# Minibinder variants against a Lactobacillales carbonic anhydrase

Target, carbonic anhydrase from Lactobacillales: MRDFKPAVDHFHETAYKDKQDIYEALARTHSPHTLVITCGDSRINVESLLQAGPGEVFQIRNIANIVPEYNDPDPVLSLQAGLDFTVTSLKVNNIILLGHINCGGCNTCLNPPENFDEMPYLKEWIGKLNPVKESIEDQLAELDDPVAKSDLMEKTNIITQYNHLMEYPIIADRVAAGNLKVEGWHFHTDEGFVEVYQPETKTFKRL

Starting minibinder: NYSRIQRVYNRYFRRLESYASDPGSPRYRRYRREFADRFFNDYFSRYQGGDDDEVDAIIDDMEDNLDDFVDDFRRN

Predicted complex (target, then binder):
């Protein structure tokens, strides 16, 4: 087990004190410009990637960065409440749906482990990716390259979850009004760059 | 008709793989990632479910571009 006291003490004596006025102001007001919906994967450090300071970014994290359909009979209430709060109350200007290479949730869907039944909640959660996998099942079957398979699944998932976001009226209305931007990102953890989904061509372009 | 596109991709993938003396090298891993990205962006996304003429055009472009890509890995 790890002792966190040294890390917290160090934070207080460095990062906190360097930005003390900012932290004190944040105690009174909160106005993030961006909502990030991303995977729970420990390799994703949103603040570092966006060069964001305290209070700039609101984060919702779940395995495989899943967004339920607007009318889904099985809602993910913590995510949908987060959309209400960030889009309607806080009025963020940006939503980033951030997936990444070597996604563990996508891989679990493609290659279910032998002990999957010992993890019933994970199994049920990963089951939400079954429509994504099914939509490309024939394409996956003929690929020999495991990197291409992973890439195809991850990018198809990002597109699917991006499309789910665009179905929410609170999001779609603000996008149409020109005061909210929604993007799907694929982060390459091994090389430190991001690709952005281009809805008009259905491709990913390096940022 | 994705099968025809995938089979061409697999052929060039195996050529790339055959040139790698160290499959774990950062250089090979970078080429592998770029190779997969080209498949998605330039070929997979381009196919609209059309006939053999559409597939033939995609395959012609794959054979031109992936041949150069794989040869570049080999030479450098």
């Amino acid at each position: 087990m790890r002792d966190f006291k040294p890390a917290v003490d160090h934070f207080h004596e460095t990062a906190y004190k360097d930005k003390q006025d900012i932290y004190e102001a944040l105690a009174r007001t909160h106005s993030p410009h961006t909502l990030v919906i991303t995977c729970g994967d420990s390799r994703i450090n949103v603040e570092s990637l966006l060069q964001a300071g305290p209070g700039e970014v609101f984060q919702i994290r779940n395995i495989a960065n899943i967004v339920p359909e607007y009318n889904d009979p099985d809602p993910v209430l913590s995510l949908q409440a987060g959309l209400d709060f960030t889009v309607t109350s806080l009025k963020v200007n940006n939503i980033i749906l951030l997936g990444h290479i070597n996604c563990g949730g996508c891989n679990t869907c493609l290659n279910p482990p032998e002990n999957f039944d010992e993890m019933p909640y994970l199994k049920e959660w990963i089951g939400k990716l079954n429509p994504v996998k099914e939509s490309i099942e024939d394409q996956l079957a003929e690929l020999d390259d495991p990197v291409a398979k992973s890439d195809l699944m991850e990018k198809t998932n990002i597109i699917t979850q991006y499309n789910h976001l665009m179905e929410y009226p609170i999001i779609a209305d603000r996008v149409a009004a020109g005061n909210l931007k929604v993007e799907g990102w694929h982060f390459h953890t091994d090389e430190g760059f991001v690709e952005v989904y281009q809805p008009e061509t259905k491709t990913f372009k390096r940022l | 008709n994705y099968s025809r596109i995938q089979r061409v991709y697999n052929r060039y993938f195996r050529r790339l793989e055959s040139y790698a003396s160290d499959p774990g090298s950062p250089r090979y891993r970078r080429y592998r990632r770029e190779f997969a990205d080209r498949f998605f962006n330039d070929y997979f996304s381009r196919y609209q479910g059309g006939d053999d003429d559409e597939v033939d055009a995609i395959i012609d472009d794959m054979e031109d571009n992936l041949d150069d890509f794989v040869d570049d890995f080999r030479r450098n």

All structures and changes in binding described here were computed, not measured.

## Variant 1: Asp37→Ala

As far as predicted binding went, Asp37→Ala was beneficial. In the binder's second helix, Asp37 had formed a salt bridge with target Lys155, but it also lay near the like charges of target Asp151 and Glu195. Alanine only grazed Asp151 and Lys155, while binder Arg33 and Phe44 gained packing against target Val147 and Ile136, respectively. Relief from repulsion probably outweighed the lost salt bridge. This variant became the baseline.

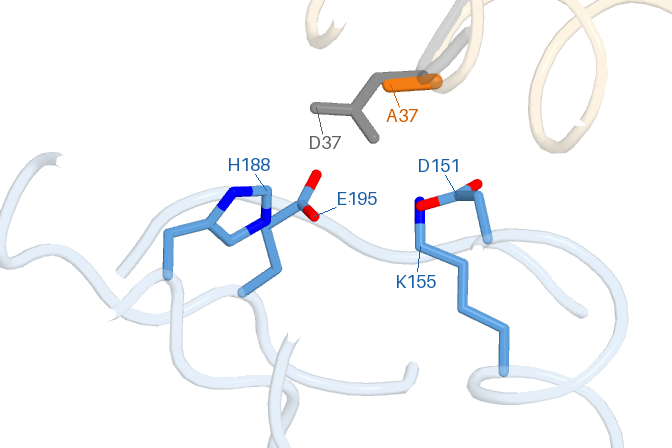
Asp37→Ala beside target Asp151, Lys155 and Glu195, with the old side chain in gray, the new one in orange and target residues in blue. Each close-up shows one of several predicted models, with close polar atoms joined by dashes; the description keeps to bonds found in a majority of the models.

## Variant 2: Asn41→Val

The computed consequence of Asn41→Val for complex formation was a large loss. Asn41, in the second helix, had rested against target Thr203 and hydrogen-bonded to the backbone of target Phe204, both in a strand. The variant could not be placed on the target reliably, so its contacts were unknown. Valine's side chain cannot hydrogen-bond, which was a plausible cause. Asn41 was retained.

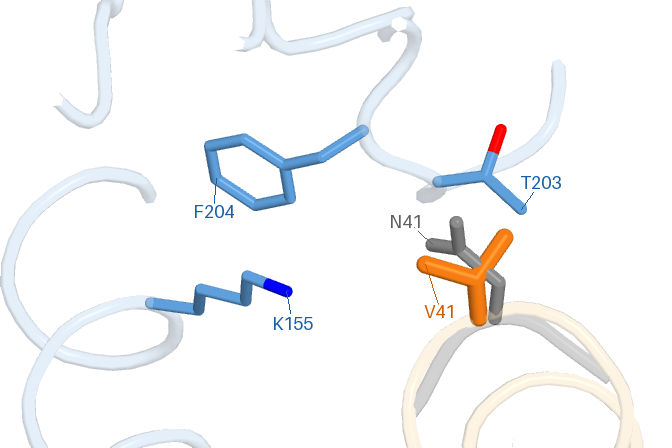
Asn41→Val laid onto the earlier design's pose, near target Lys155, Thr203 and Phe204.

## Variant 3: Phe40→Tyr

For Phe40→Tyr, predicted binding was lower. Tyrosine kept this second-helix position's packing against target Leu152, Lys155 and Phe204. However, binder Phe44 lost target Ile136, and binder Ser45 lost its hydrogen bond to the backbone of target Lys202. The added hydroxyl may have fitted poorly in this largely nonpolar site and shifted the end of the helix. The baseline kept phenylalanine.

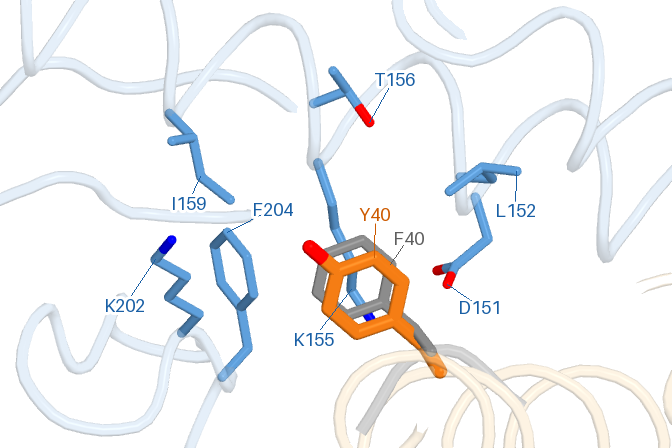
Phe40→Tyr among target Leu152, Lys155, Ile159 and Phe204.

## Variant 4: Phe40→Trp

The expected effect of Phe40→Trp on affinity was strongly detrimental. Tryptophan kept phenylalanine's partners, reached target Ile159 and hydrogen-bonded to the target's Lys202 backbone, while binder Arg33 gained a bond to target Asn102. Against this, the binder's Phe44 and Ser45 lost the same contacts as with tyrosine, and its Asn10 lost a hydrogen bond to target Asp144. The larger ring apparently made its new contacts at the expense of the wider fit, and it was not kept.

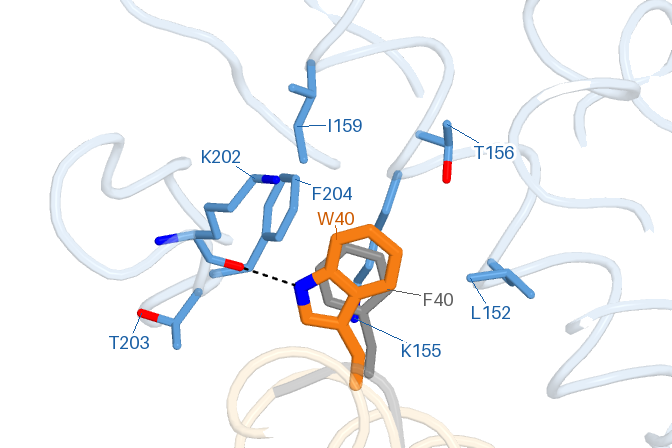
Phe40→Trp with target Leu152, Lys155, Ile159, Lys202 and Phe204.

## Variant 5: Tyr9→Arg

With Tyr9→Arg in place, the binder was predicted to grip the target far more loosely than the baseline did. Tyr9, in the first helix, had lain against target Leu143, Asp145 and Ala148 and hydrogen-bonded to Asp145. No dependable binding geometry emerged for arginine. Although its charge might seem suited to this acidic loop, it probably could not replace a ring that combined flat packing with a well-placed hydroxyl. Tyr9 stayed.

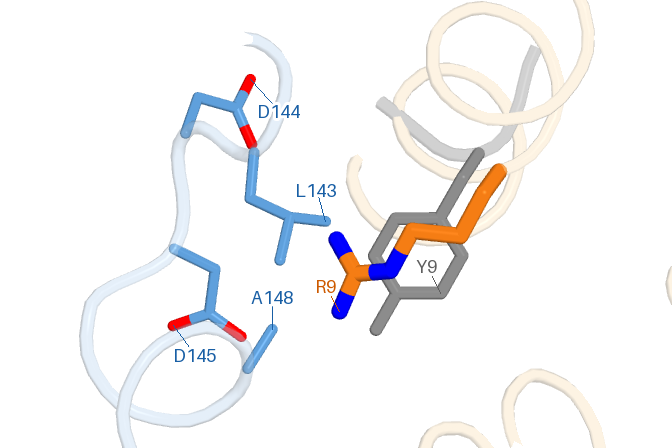
Tyr9→Arg near target Leu143, Asp144, Asp145 and Ala148.

## Variant 6: Arg30→Glu

In terms of modelled binding, Arg30→Glu was roughly neutral. Arg30, in the second helix, had touched target Glu191, and the mutation put a like charge beside that residue. Binder Arg33 gave up its packing on target Val147 and formed a salt bridge with Glu191, while binder Phe40 reached target Ile159. These adjustments may have offset the repulsion. The baseline was unchanged.

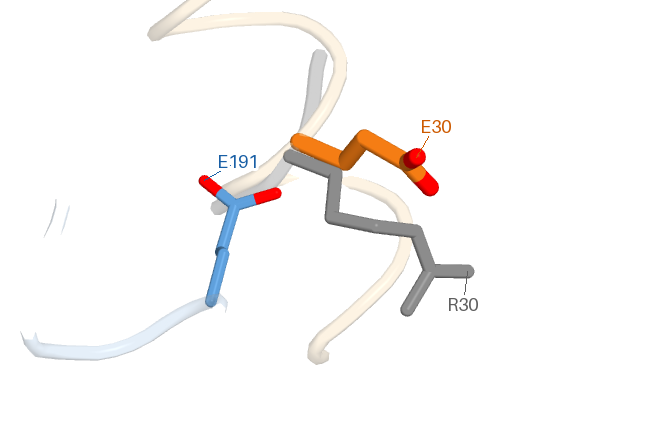
Arg30→Glu next to target Glu191.

## Variant 7: Ala36→Gly

Ala36→Gly brought a large predicted loss in complex formation. The alanine methyl group, on the second helix, had fitted against Val147 and Ala148 in a target helix. Glycine lost both and only brushed target Asp151, and binder Asn10 lost a hydrogen bond to target Asp144. Removing the methyl probably left a gap, and glycine's flexibility may also have weakened the helix. Ala36 was retained.

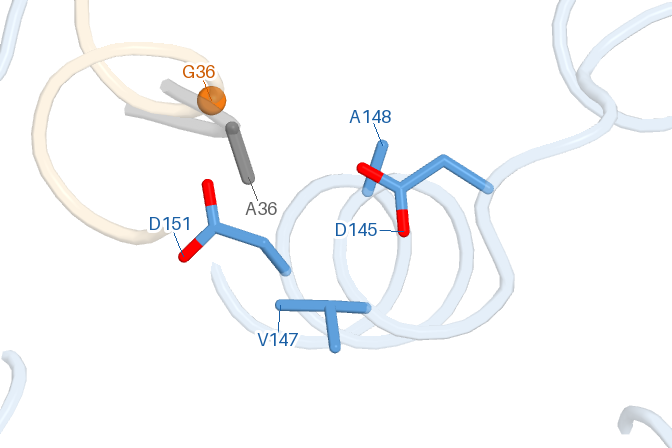
Ala36→Gly facing target Val147, Ala148 and Asp151.

## Variant 8: Phe40→Gln

For Phe40→Gln, computed binding was much lower. Phenylalanine had packed against target Leu152, Lys155 and Phe204, whereas the glutamine variant gave no trustworthy model of the complex. A flexible polar side chain was presumably a poor substitute for the ring. Together with tyrosine and tryptophan, this suggested that the site needed both nonpolar character and a close match in size. Phe40 remained.

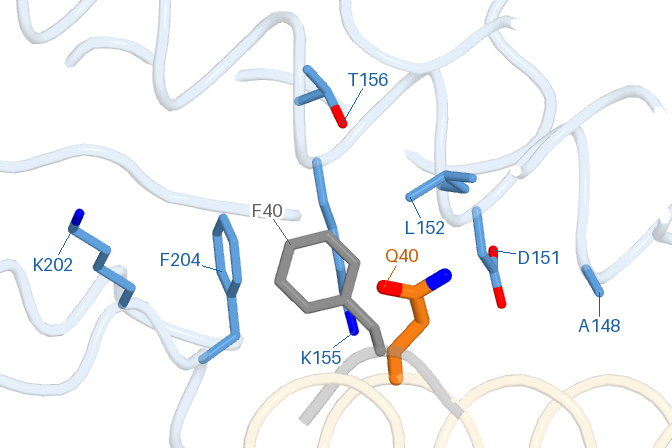
Phe40→Gln near target Leu152, Lys155 and Phe204.

## Variant 9: Val55→Leu

The predicted effect of Val55→Leu on affinity was detrimental. Neither residue, in the binder's third helix, made a lasting contact with the target. Binder Ser3 gained a hydrogen bond to target Glu142, but binder Phe44 and Ser45 lost their contacts with target Ile136 and Lys202. No direct contact explained the result, though altered packing within the binder might have been transmitted to the interface. The mutation was dropped.

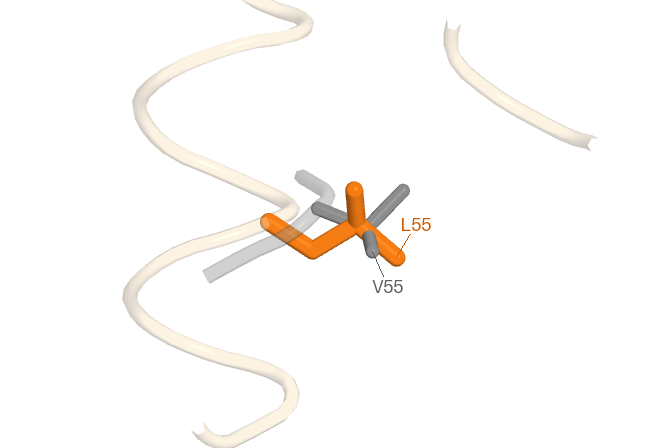
Val55→Leu, with no target residue close enough to be drawn.

## Variant 10: Gln6→Val

Once Gln6→Val was made, the binder was expected to hold the target more tightly than the baseline did. Gln6, in the first helix, had hydrogen-bonded to the backbone of target Asp138 and Gln139 and packed against target Glu142 and Leu143. Valine kept only the packing. Binder Ser3 gained a hydrogen bond to Glu142 and binder Phe40 reached target Ile159, while binder Asn10 lost a bond to target Asp144.

A compact nonpolar group may have suited Leu143 better, with glutamine's bonds doing little to repay the cost of shedding water. The new baseline carried Asp37→Ala/Gln6→Val.

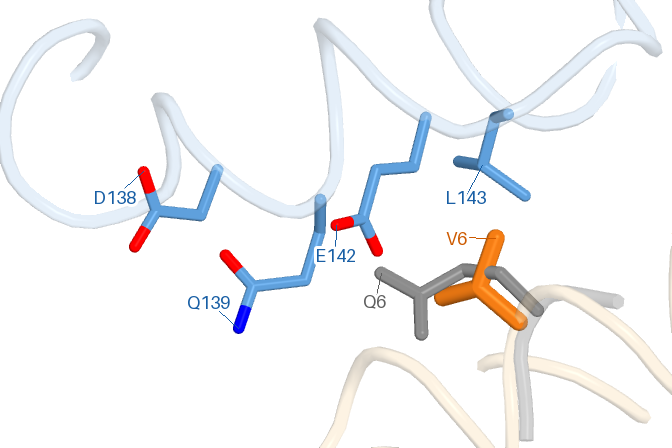
Gln6→Val beside target Asp138, Gln139, Glu142 and Leu143.

## Variant 11: Glu34→Arg

Where predicted binding was concerned, Glu34→Arg was detrimental. Glu34, in the second helix, had no persistent partner on the target. Arginine formed a salt bridge with target Glu191, but binder Ser45 lost its hydrogen bond to the target's Lys202 backbone. The new charge pair may have been worth little, as is common for salt bridges exposed to water. Glu34 was kept.

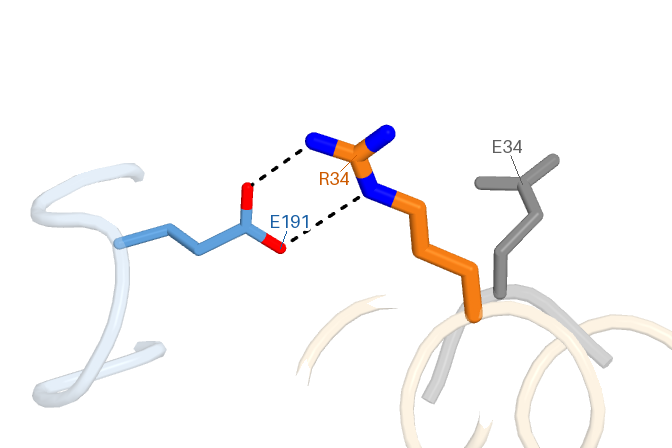
Glu34→Arg near target Glu191.

## Variant 12: Asp42→Asn

Asp42→Asn made essentially no difference to computed complex formation. Neither side chain at this second-helix position engaged the target consistently, and contacts elsewhere were unchanged. The negative charge appeared dispensable here, even directly beside the sensitive binder residues Phe40 and Asn41. The baseline stood.

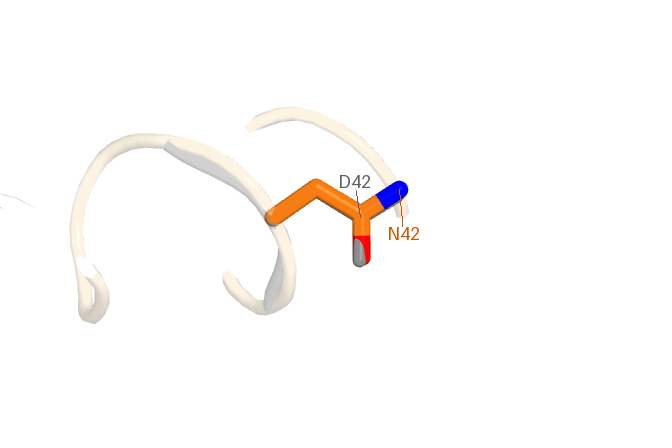
Asp42→Asn, with no target residue within drawing range.

## Variant 13: Phe13→Met

For Phe13→Met, modelled binding was far lower. Phe13, in the first helix, had covered target loop residues Asp144 and Asp145, and methionine touched only Asp145. Binder Tyr9 also lost its packing on Asp145, and binder Phe40 and Phe44 lost target Ile159 and Ile136, respectively. A flexible nonpolar chain seemed unable to seat the helix as a rigid ring did. Phe13 was retained.

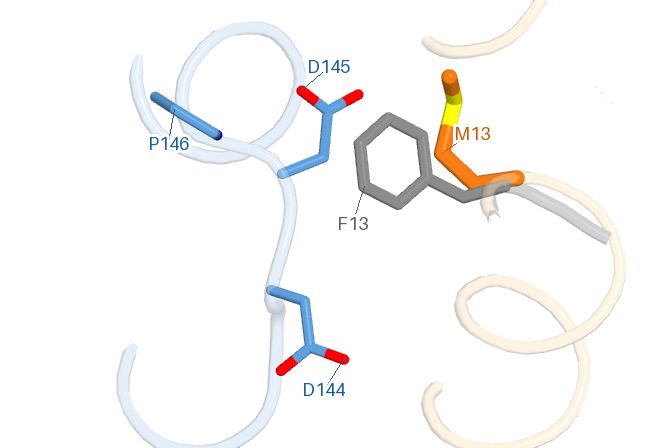
Phe13→Met against target Asp144, Asp145 and Pro146.

## Variant 14: Asn41→Val

On the baseline containing Val6, the expected effect of Asn41→Val on affinity was strongly detrimental. This time the contacts could be read: valine only skimmed target Lys155, Glu195, Thr203 and Phe204, and asparagine's hydrogen bond to the Phe204 backbone was gone. Binder Phe44 and Ser45 also lost target Ile136 and Lys202. This supported the inference that Asn41 fastened the helix to the target strand, and it stayed.

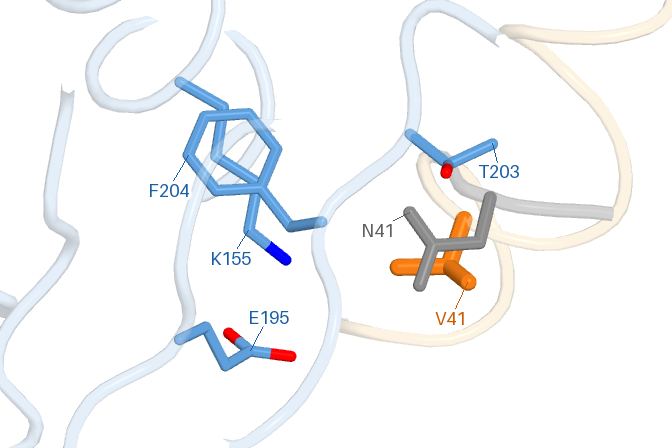
Asn41→Val with target Lys155, Glu195, Thr203 and Phe204.

## Variant 15: Ser45→Gly

After Ser45→Gly, the binder's predicted hold on the target was much looser than the baseline's. Ser45, in the loop following the second helix, had hydrogen-bonded to the target's Lys202 backbone. Glycine made only glancing contact with target Thr201 and Lys202. Binder Asn41 shifted its packing from target Thr203 to Phe204, and binder Phe44 lost target Ile136. Losing the hydroxyl and loosening the loop probably both contributed. Serine was kept.

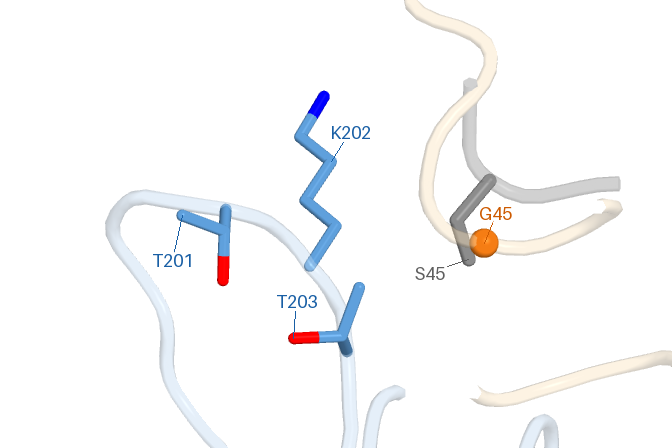
Ser45→Gly beside target Thr201, Lys202 and Thr203.

## Variant 16: Phe13→Tyr

As far as computed binding went, Phe13→Tyr was about neutral. Tyrosine preserved the packing on target Asp144 and Asp145, and binder Arg14 added packing on Asp144. Set beside methionine, this suggested that the aromatic ring was what mattered, and that this polar loop tolerated a hydroxyl better than the site around binder Phe40 did. The baseline kept Phe13.

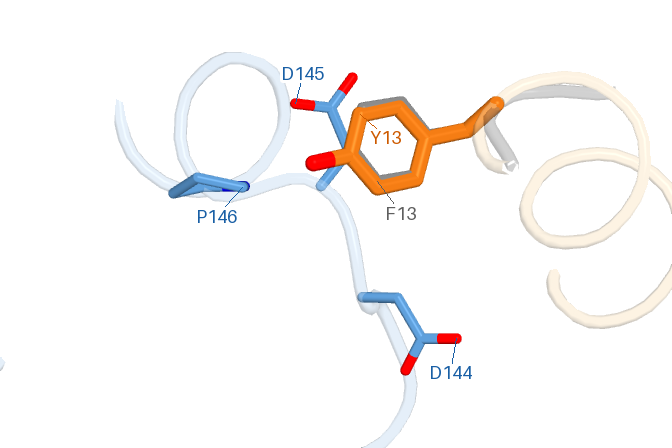
Phe13→Tyr against target Asp144, Asp145 and Pro146.

## Final design: Asp37→Ala/Gln6→Val

The best design overall was variant 10: NYSRIVRVYNRYFRRLESYASDPGSPRYRRYRREFAARFFNDYFSRYQGGDDDEVDAIIDDMEDNLDDFVDDFRRN

It was predicted to bind far better than the starting design, and its interface was modelled with confidence.

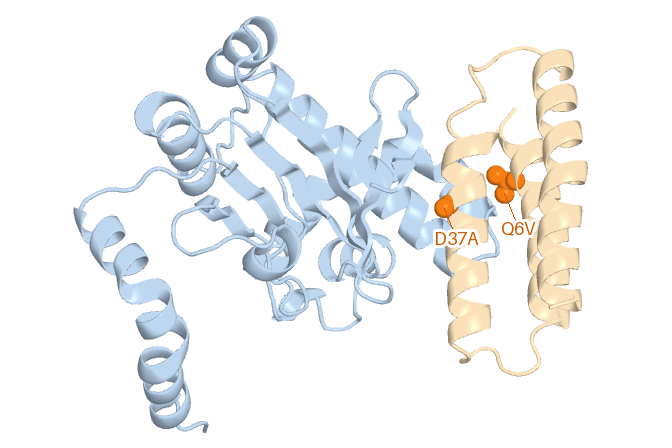
The whole final complex, with the target in pale blue, the binder in pale orange and the Val6 and Ala37 side chains as orange spheres.

## What this target wants from a binder

Along the binder's first helix, the predictions favored compact, nonpolar Val6 against target Glu142 and Leu143, and aromatic rings over the target's acidic loop: tyrosine at position 9 and phenylalanine or tyrosine at 13. Binder Asn10 hydrogen-bonded to the target backbone there, and binder Arg14 and Arg32 paired with target Asp144 and Asp145, although these positions were never varied.

Along the second helix, the predictions favored Ala36 against target Val147 and Ala148, small uncharged Ala37 near target Asp151, and Phe40 against target Leu152, Lys155, Ile159 and Phe204. Binder Asn41 and Ser45 supplied hydrogen bonds to the backbone of target Phe204 and Lys202. The Ser45 bond and binder Phe44's packing on target Ile136 often disappeared in variants predicted to bind less well, so both appeared worth protecting.

The predictions argued against an acid at binder position 37, glycine at 36 or 45, valine at 41, flexible chains in place of the rings at 9 and 13, and anything larger or more polar than phenylalanine at 40. They also disfavored Leu55, away from the interface, and Arg34, despite its added salt bridge. Overall, they favored closely fitted side chains and an intact grip on the target backbone over extra bulk or charge.